The target is an acyl-CoA thioesterase from a Rhodospirillales bacterium.

Target sequence: MSAWKETVRAVVFPWHCDQFGHMNVRWYAHWLDDAAFHVWAANGVTFRRMRELGVHTVSARTTTDFVRELVAGDMVVVWSAFSRLGRSSVTYQHRMRSVETGIEHARQEAIEVFFDPATRKSAPIPDEFRAAIEPMLVDPASAPD

Starting binder: RRITVIIIVVFKDDDGEKISEIEFEIPEEDYDEFLRQLTAFFSDRFSFTESNDFDDDGDVDKVTLELNFKS

Backbone model:
Amino acid sequence: MSAWKETVRAVVFPWHCDQFGHMNVRWYAHWLDDAAFHVWAANGVTFRRMRELGVHTVSARTTTDFVRELVAGDMVVVWSAFSRLGRSSVTYQHRMRSVETGIEHARQEAIEVFFDPATRKSAPIPDEFRAAIEPMLVDPASAPD
Amino acid sequence: RRITVIIIVVFKDDDGEKISEIEFEIPEEDYDEFLRQLTAFFSDRFSFTESNDFDDDGDVDKVTLELNFKS
Repeated sequence: MSAWKETVRAVVFPWHCDQFGHMNVRWYAHWLDDAAFHVWAANGVTFRRMRELGVHTVSARTTTDFVRELVAGDMVVVWSAFSRLGRSSVTYQHRMRSVETGIEHARQEAIEVFFDPATRKSAPIPDEFRAAIEPMLVDPASAPD
Repeated sequence: RRITVIIIVVFKDDDGEKISEIEFEIPEEDYDEFLRQLTAFFSDRFSFTESNDFDDDGDVDKVTLELNFKS
């Protein structure tokens, strides 16, 4: 099973775009946020299971490279994978590409931290989640074409 | 009385060297509009990093925003 998962597929419409005809940064962020949920699910970790365990995460850091603008009529696909596990943190890798050309339009690295809401402090990644994603870790340089 | 958040905006060059740093204190509810205005200014190749610092109660204490210009 490939470590890189297709997590989002979307179409750019005129209402996604600003007065210059370019897709607004918030729509990049919107679809990249969706991608994070999908990459967990694609590796067998459901949102329902997260709720059952009372697991909470917070965004610690995101870095987004906006490489090429998108315009109405473009079709995008996002490929996602995990690249690192700490004690309480997980790092996502996302690549937003044109469906038609394969050209990369955006890249994101995102770090989330698991925490215990009762103590409001970081908490270890649940063992079952670690077991599910540890064998699927990628080198960010290995993203498929 | 409005709840505020400290925002540190850091501008970096192509090599990752800090060019300048500006501190803002804004109402928490204005953060999304602040972010939209900030990122709308830069439409070509750039990297944008958002880093959250949390206080002892688990609330966001400070946000650091880094903008790296790419050639």

All structures and binding effects described here are computed predictions that have not been tested experimentally.

The first design is S51L+N52L. In the binder's third strand, Ser51 grazes target Ala60 and Arg61, while Asn52 hydrogen-bonds to the backbone of Ser59 and pairs with Ala60. The variant's predicted binding underperforms the starting design. No reliable pose emerges, so neither mutation can be singled out.

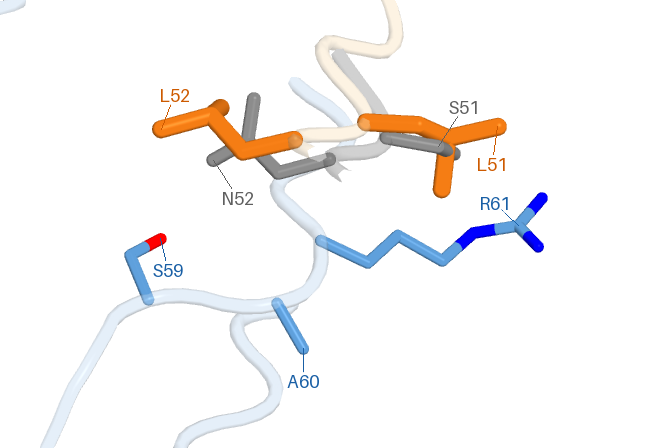
S51L and N52L near target Ser59, Ala60 and Arg61, with old side chains gray, new ones orange and target residues blue. Only one of the repeated predictions is pictured each time, with dashes for its possible hydrogen bonds; the description keeps to bonds found in a majority of the models.

T49I+E50Q alters the same strand, where Thr49 rests against target Arg61 and hydrogen-bonds to Thr63, and Glu50 pairs its backbone with Thr62. Predicted binding falls far below that of the starting design. Isoleucine lacks threonine's hydroxyl, but the pose is too uncertain to establish a cause.

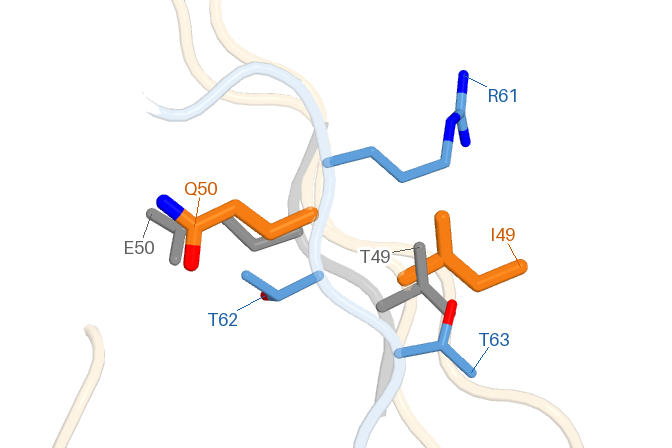
T49I and E50Q near target Arg61, Thr62 and Thr63.

In R36Y+F48L, the binder's helical Arg36 lies against the like-charged target Arg26, and its strand residue Phe48 pairs with Thr64. Predicted affinity is higher than at the start, making this the best design so far. Tyr36 contacts target Asn24 and Arg26, Leu48 keeps the backbone pairing, and binder Glu33 gains a salt bridge to Arg26. Relief of charge repulsion is a plausible reason, though Leu48 may contribute.

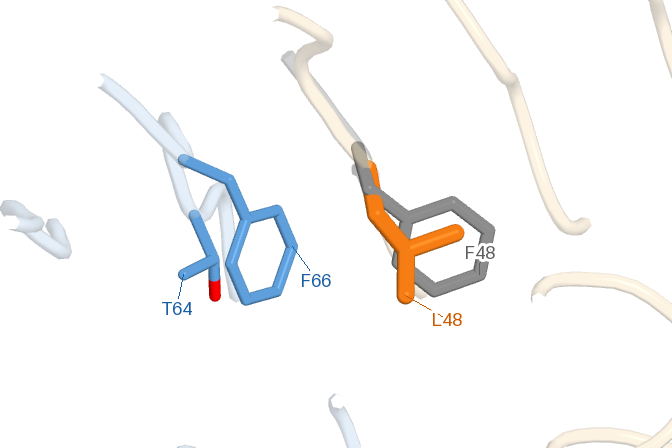
F48L near target Thr64 and Phe66.

E33D+D44N+R45Q changes that bridging Glu33, the loop residue Asp44 near the like-charged target Glu69, and Arg45, which brushes Phe66 and Val67. These swaps are expected to leave binding about equal to the best design so far, and are not kept. Asp33 retains the bridge, Asn44 has no lasting contact, and Gln45 lies against target Val67 and hydrogen-bonds to its backbone, without evident net benefit.

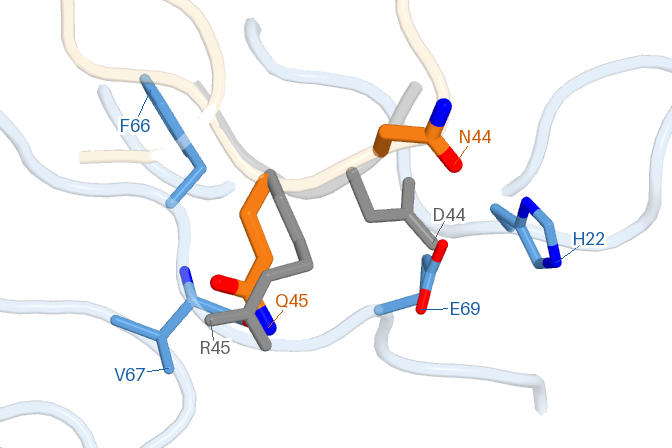
D44N and R45Q near target His22, Phe66, Val67 and Glu69.

T49I+N52A replaces the binder side chains that hydrogen-bond to target Thr63 and the Ser59 backbone. With both mutations, the binder is predicted to bind worse than the best design so far. Ile49 touches target Arg61 and Thr63, and Ala52 still pairs with Ala60, but both side-chain hydrogen bonds disappear, which probably explains the decline.

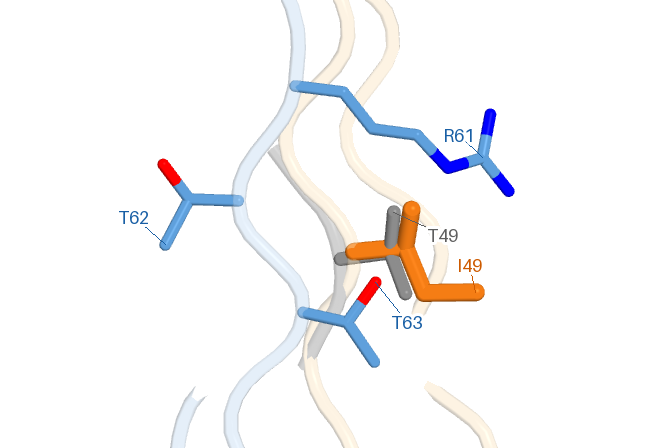
T49I near target Arg61, Thr62 and Thr63.

F54S changes the ring in the binder's third strand that sits against target Val58. Next to the best design so far, the variant binds worse in the model. Ser54 makes no persistent contact, suggesting that Val58 needs a larger partner to cover its hydrophobic surface.

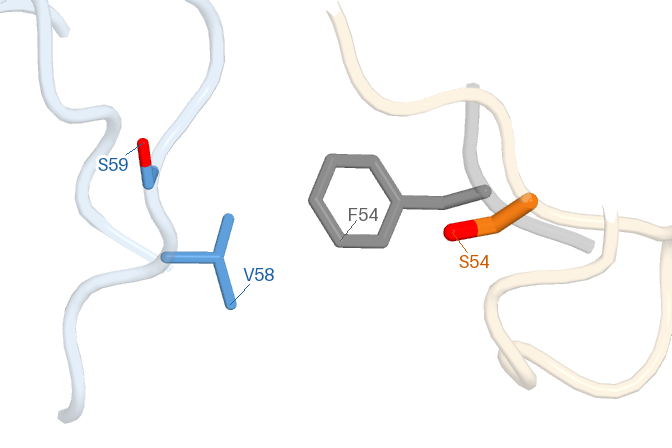
F54S near target Val58 and Ser59.

T49S+N52Q revisits the binder's partners for target Arg61, Thr63, Ser59 and Ala60. Its modeled binding trails the best design so far. The pose shifts, with Ser49 hydrogen-bonding to target Asp65 and Gln52 pairing with Thr62. Polarity alone seems insufficient, and side-chain shape and length may help align the strand.

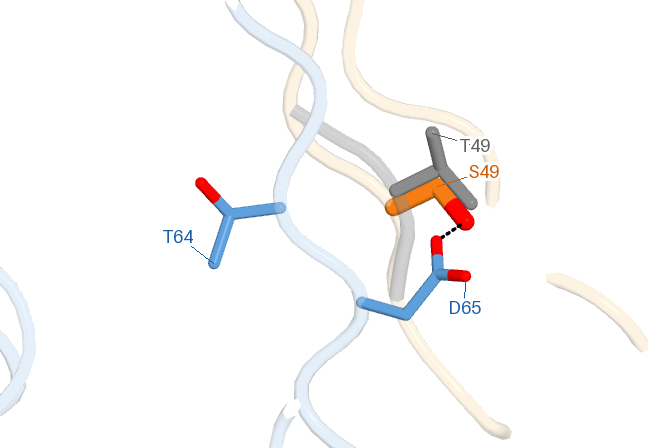
T49S near target Thr64 and Asp65, with the old binder laid onto the new pose.

A40S+D44V+F54Y alters the binder's helical Ala40, which has no regular contact, Asp44 beside target Glu69, and Phe54 on Val58. Predicted binding goes up, and this becomes the best design so far. Val44 nestles against target Phe66, Val67, Arg68 and Glu69, Tyr54 adds contact with Ser59 and a hydrogen bond to its backbone, and Ser40 skims Asn24. Binder Arg45 now pairs with Phe66, although the Glu33 bridge and Tyr36's contact with Asn24 are lost. Trading repulsion for packing at position 44 may matter, but no mutation is isolated.

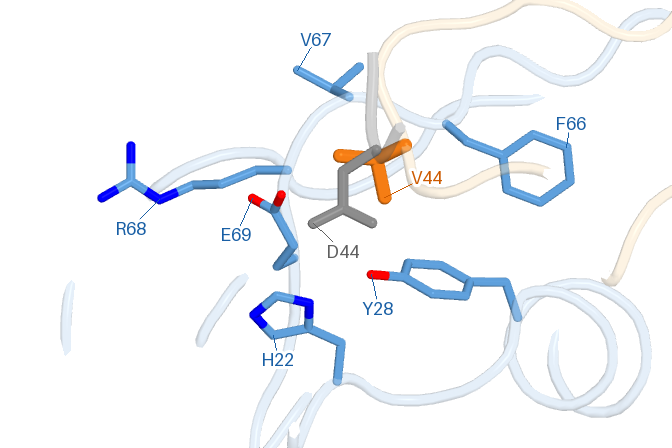
D44V near target His22, Tyr28, Phe66, Val67, Arg68 and Glu69.

E50Y puts a ring where binder Glu50 pairs with target Thr62. Computed affinity is lower than for the best design so far. Tyr50 keeps the pairing and also leans on Thr62, so the contacts do not explain the loss.

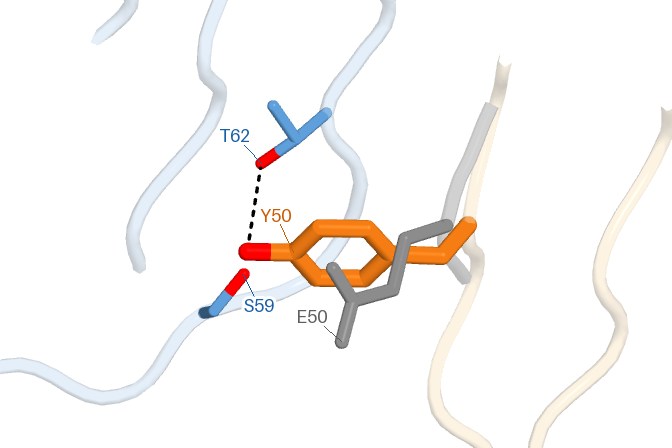
E50Y near target Ser59 and Thr62.

Y54A trims the binder tyrosine that covers target Val58 and Ser59 and bonds to the latter's backbone. The swap is predicted to leave a far weaker binder than the best design so far. Ala54 loses these contacts, and new ones from binder Thr39, Ser47 and Thr49 do not compensate. As with serine, a small side chain apparently cannot anchor this end of the strand.

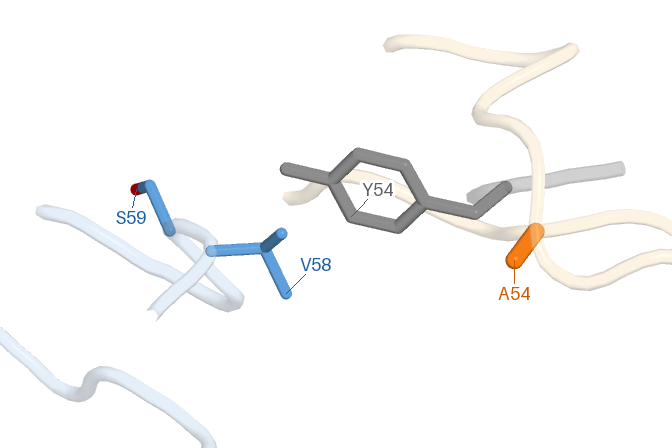
Y54A near target Val58 and Ser59.

F42K+Y54R replaces the same tyrosine along with Phe42, a binder loop residue in light contact with target Val25. With these mutations, binding is expected to be worse than for the best design so far. Arg54 still touches target Val58 and bonds to the Ser59 backbone, Lys42 meets Phe20, and binder Asp59 gains a salt bridge to Arg120, while Val44 loses Val67. Losing either aromatic ring could be responsible.

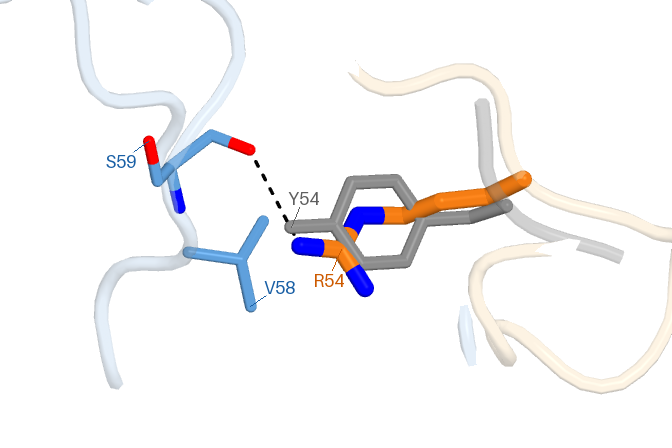
Y54R near target Val58 and Ser59.

I22E+T39L changes Ile22, a second-strand binder residue with no sustained target contact, and the helical Thr39, now only grazing target Val25. Next to the best design so far, this variant is predicted to bind better, and it takes the lead. Leu39 settles against Val25, while Glu22 stays off the interface. Better hydrophobic packing is the likely reason, though an indirect effect of Glu22 remains possible.

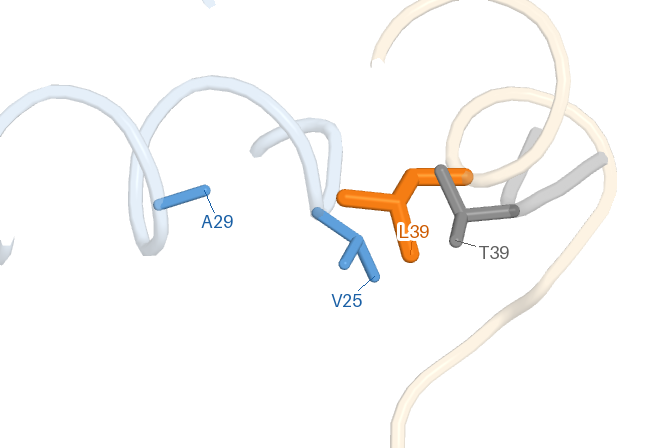
T39L near target Val25 and Ala29.

In F46Y+E50P, binder Phe46 contacts target Val25 and Phe66 and pairs with the latter's backbone, while Glu50 pairs with Thr62. The variant's predicted binding falls far short of the best design so far. The model finds no dependable pose. Proline lacks the amide hydrogen used in strand pairing, and tyrosine brings a hydroxyl to a hydrophobic patch, so either could be at fault.

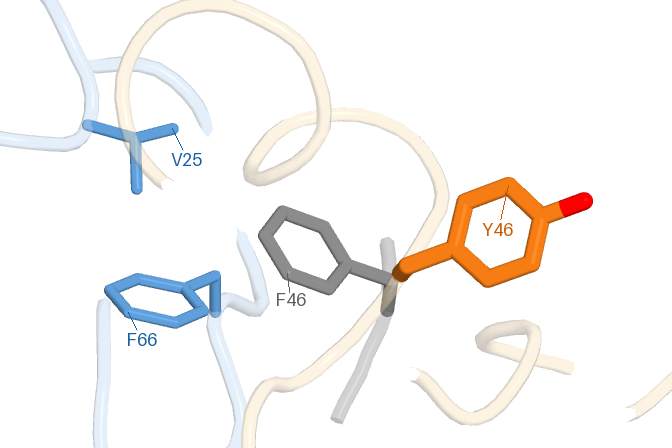
F46Y near target Val25 and Phe66, with the variant laid onto the earlier design's pose.

L48M+Y54F+D56S changes binder Leu48, paired with target Thr64, Tyr54, which contacts Val58 and Ser59, and Asp56, a loop residue without a stable contact. Predicted binding is flat against the best design so far, which is retained. Met48 preserves the pairing, Ser56 stays uninvolved, and Phe54 holds Val58 but loses the Ser59 hydrogen bond. The ring may therefore matter more than its hydroxyl.

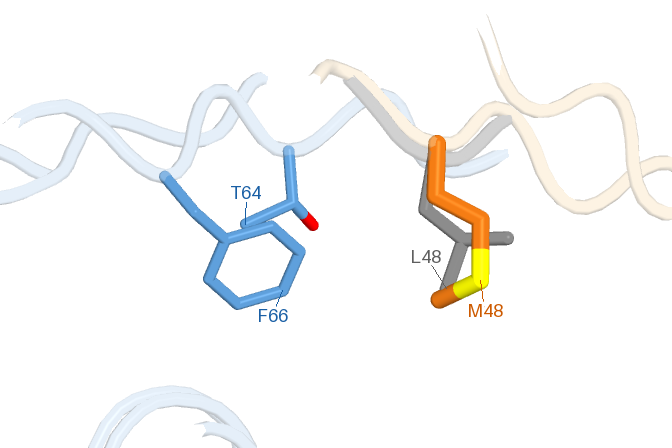
L48M near target Thr64 and Phe66.

E50Q alone neutralizes the binder residue paired with target Thr62. Computed affinity is similar to that of the best design so far, so Glu50 stays. Gln50 maintains the backbone pairing, and the charge appears dispensable. This points toward T49I in the earlier T49I+E50Q loss, although the surrounding sequence has since changed.

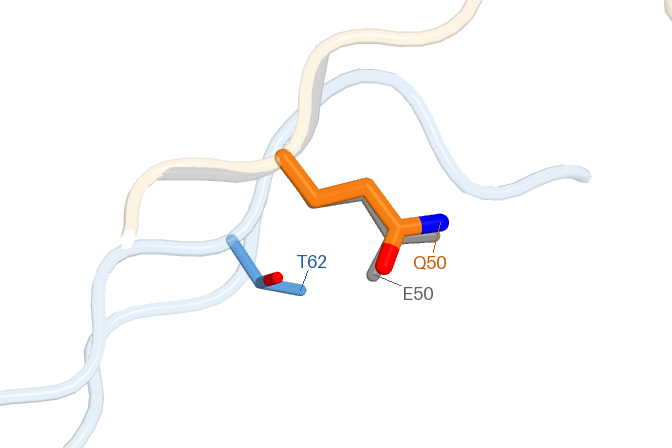
E50Q near target Thr62.

S40D changes the binder's helical Ser40, which only brushes target Asn24. The swap is predicted to give a stronger binder than the best design so far, and it is kept. Asp40 forms a salt bridge with target Arg26, which probably outweighs the loss of binder Asp57's backbone hydrogen bond to Arg120.

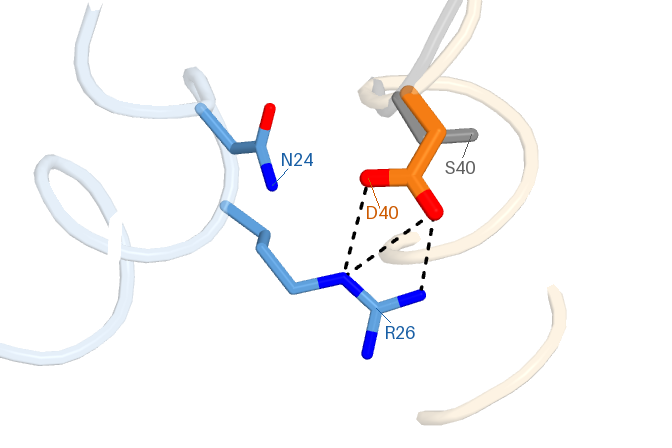
S40D near target Asn24 and Arg26.

The best design overall carries I22E+R36Y+T39L+A40D+D44V+F48L+F54Y. It has a confidently modeled interface and is predicted to bind far better than the starting design.

Final binder: RRITVIIIVVFKDDDGEKISEEEFEIPEEDYDEFLYQLLDFFSVRFSLTESNDYDDDGDVDKVTLELNFKS

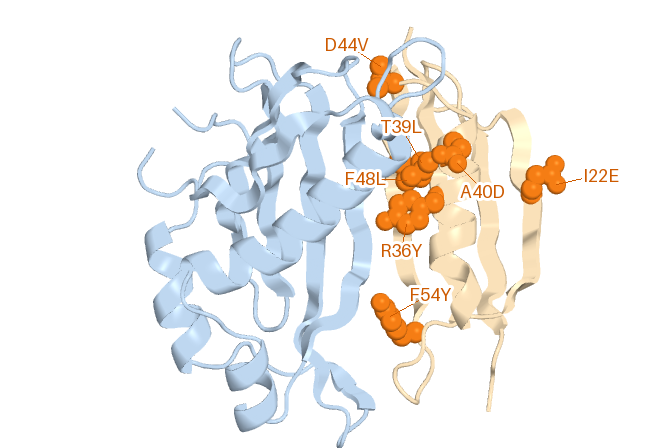
The final complex, with the target pale blue, the binder pale orange and side chains that differ from the start as orange spheres.

For this target, the predictions favor a binder strand, spanning positions 45 to 52, that pairs with the target backbone from Phe66 to Ala60. Along it, they favor keeping Phe46 against target Val25 and Phe66, and the polar Ser47, Thr49 and Asn52 for hydrogen bonds to Asp65, Thr63 and Ser59. Binder position 48 accepts leucine or methionine, position 50 accepts glutamate or glutamine, and position 54 prefers an aromatic ring over target Val58.

On the binder's helix, the predictions favor leucine at 39 against target Val25, with tyrosine at 36 and aspartate at 40 around Arg26. A hydrophobic valine at binder position 44 suits the target's Phe66 to Glu69 segment. They argue against like charges facing target Arg26 or Glu69, and, in the binder, against small residues at 54, tyrosine at 50, replacing Thr49 and Asn52 together, and probably proline in the pairing strand.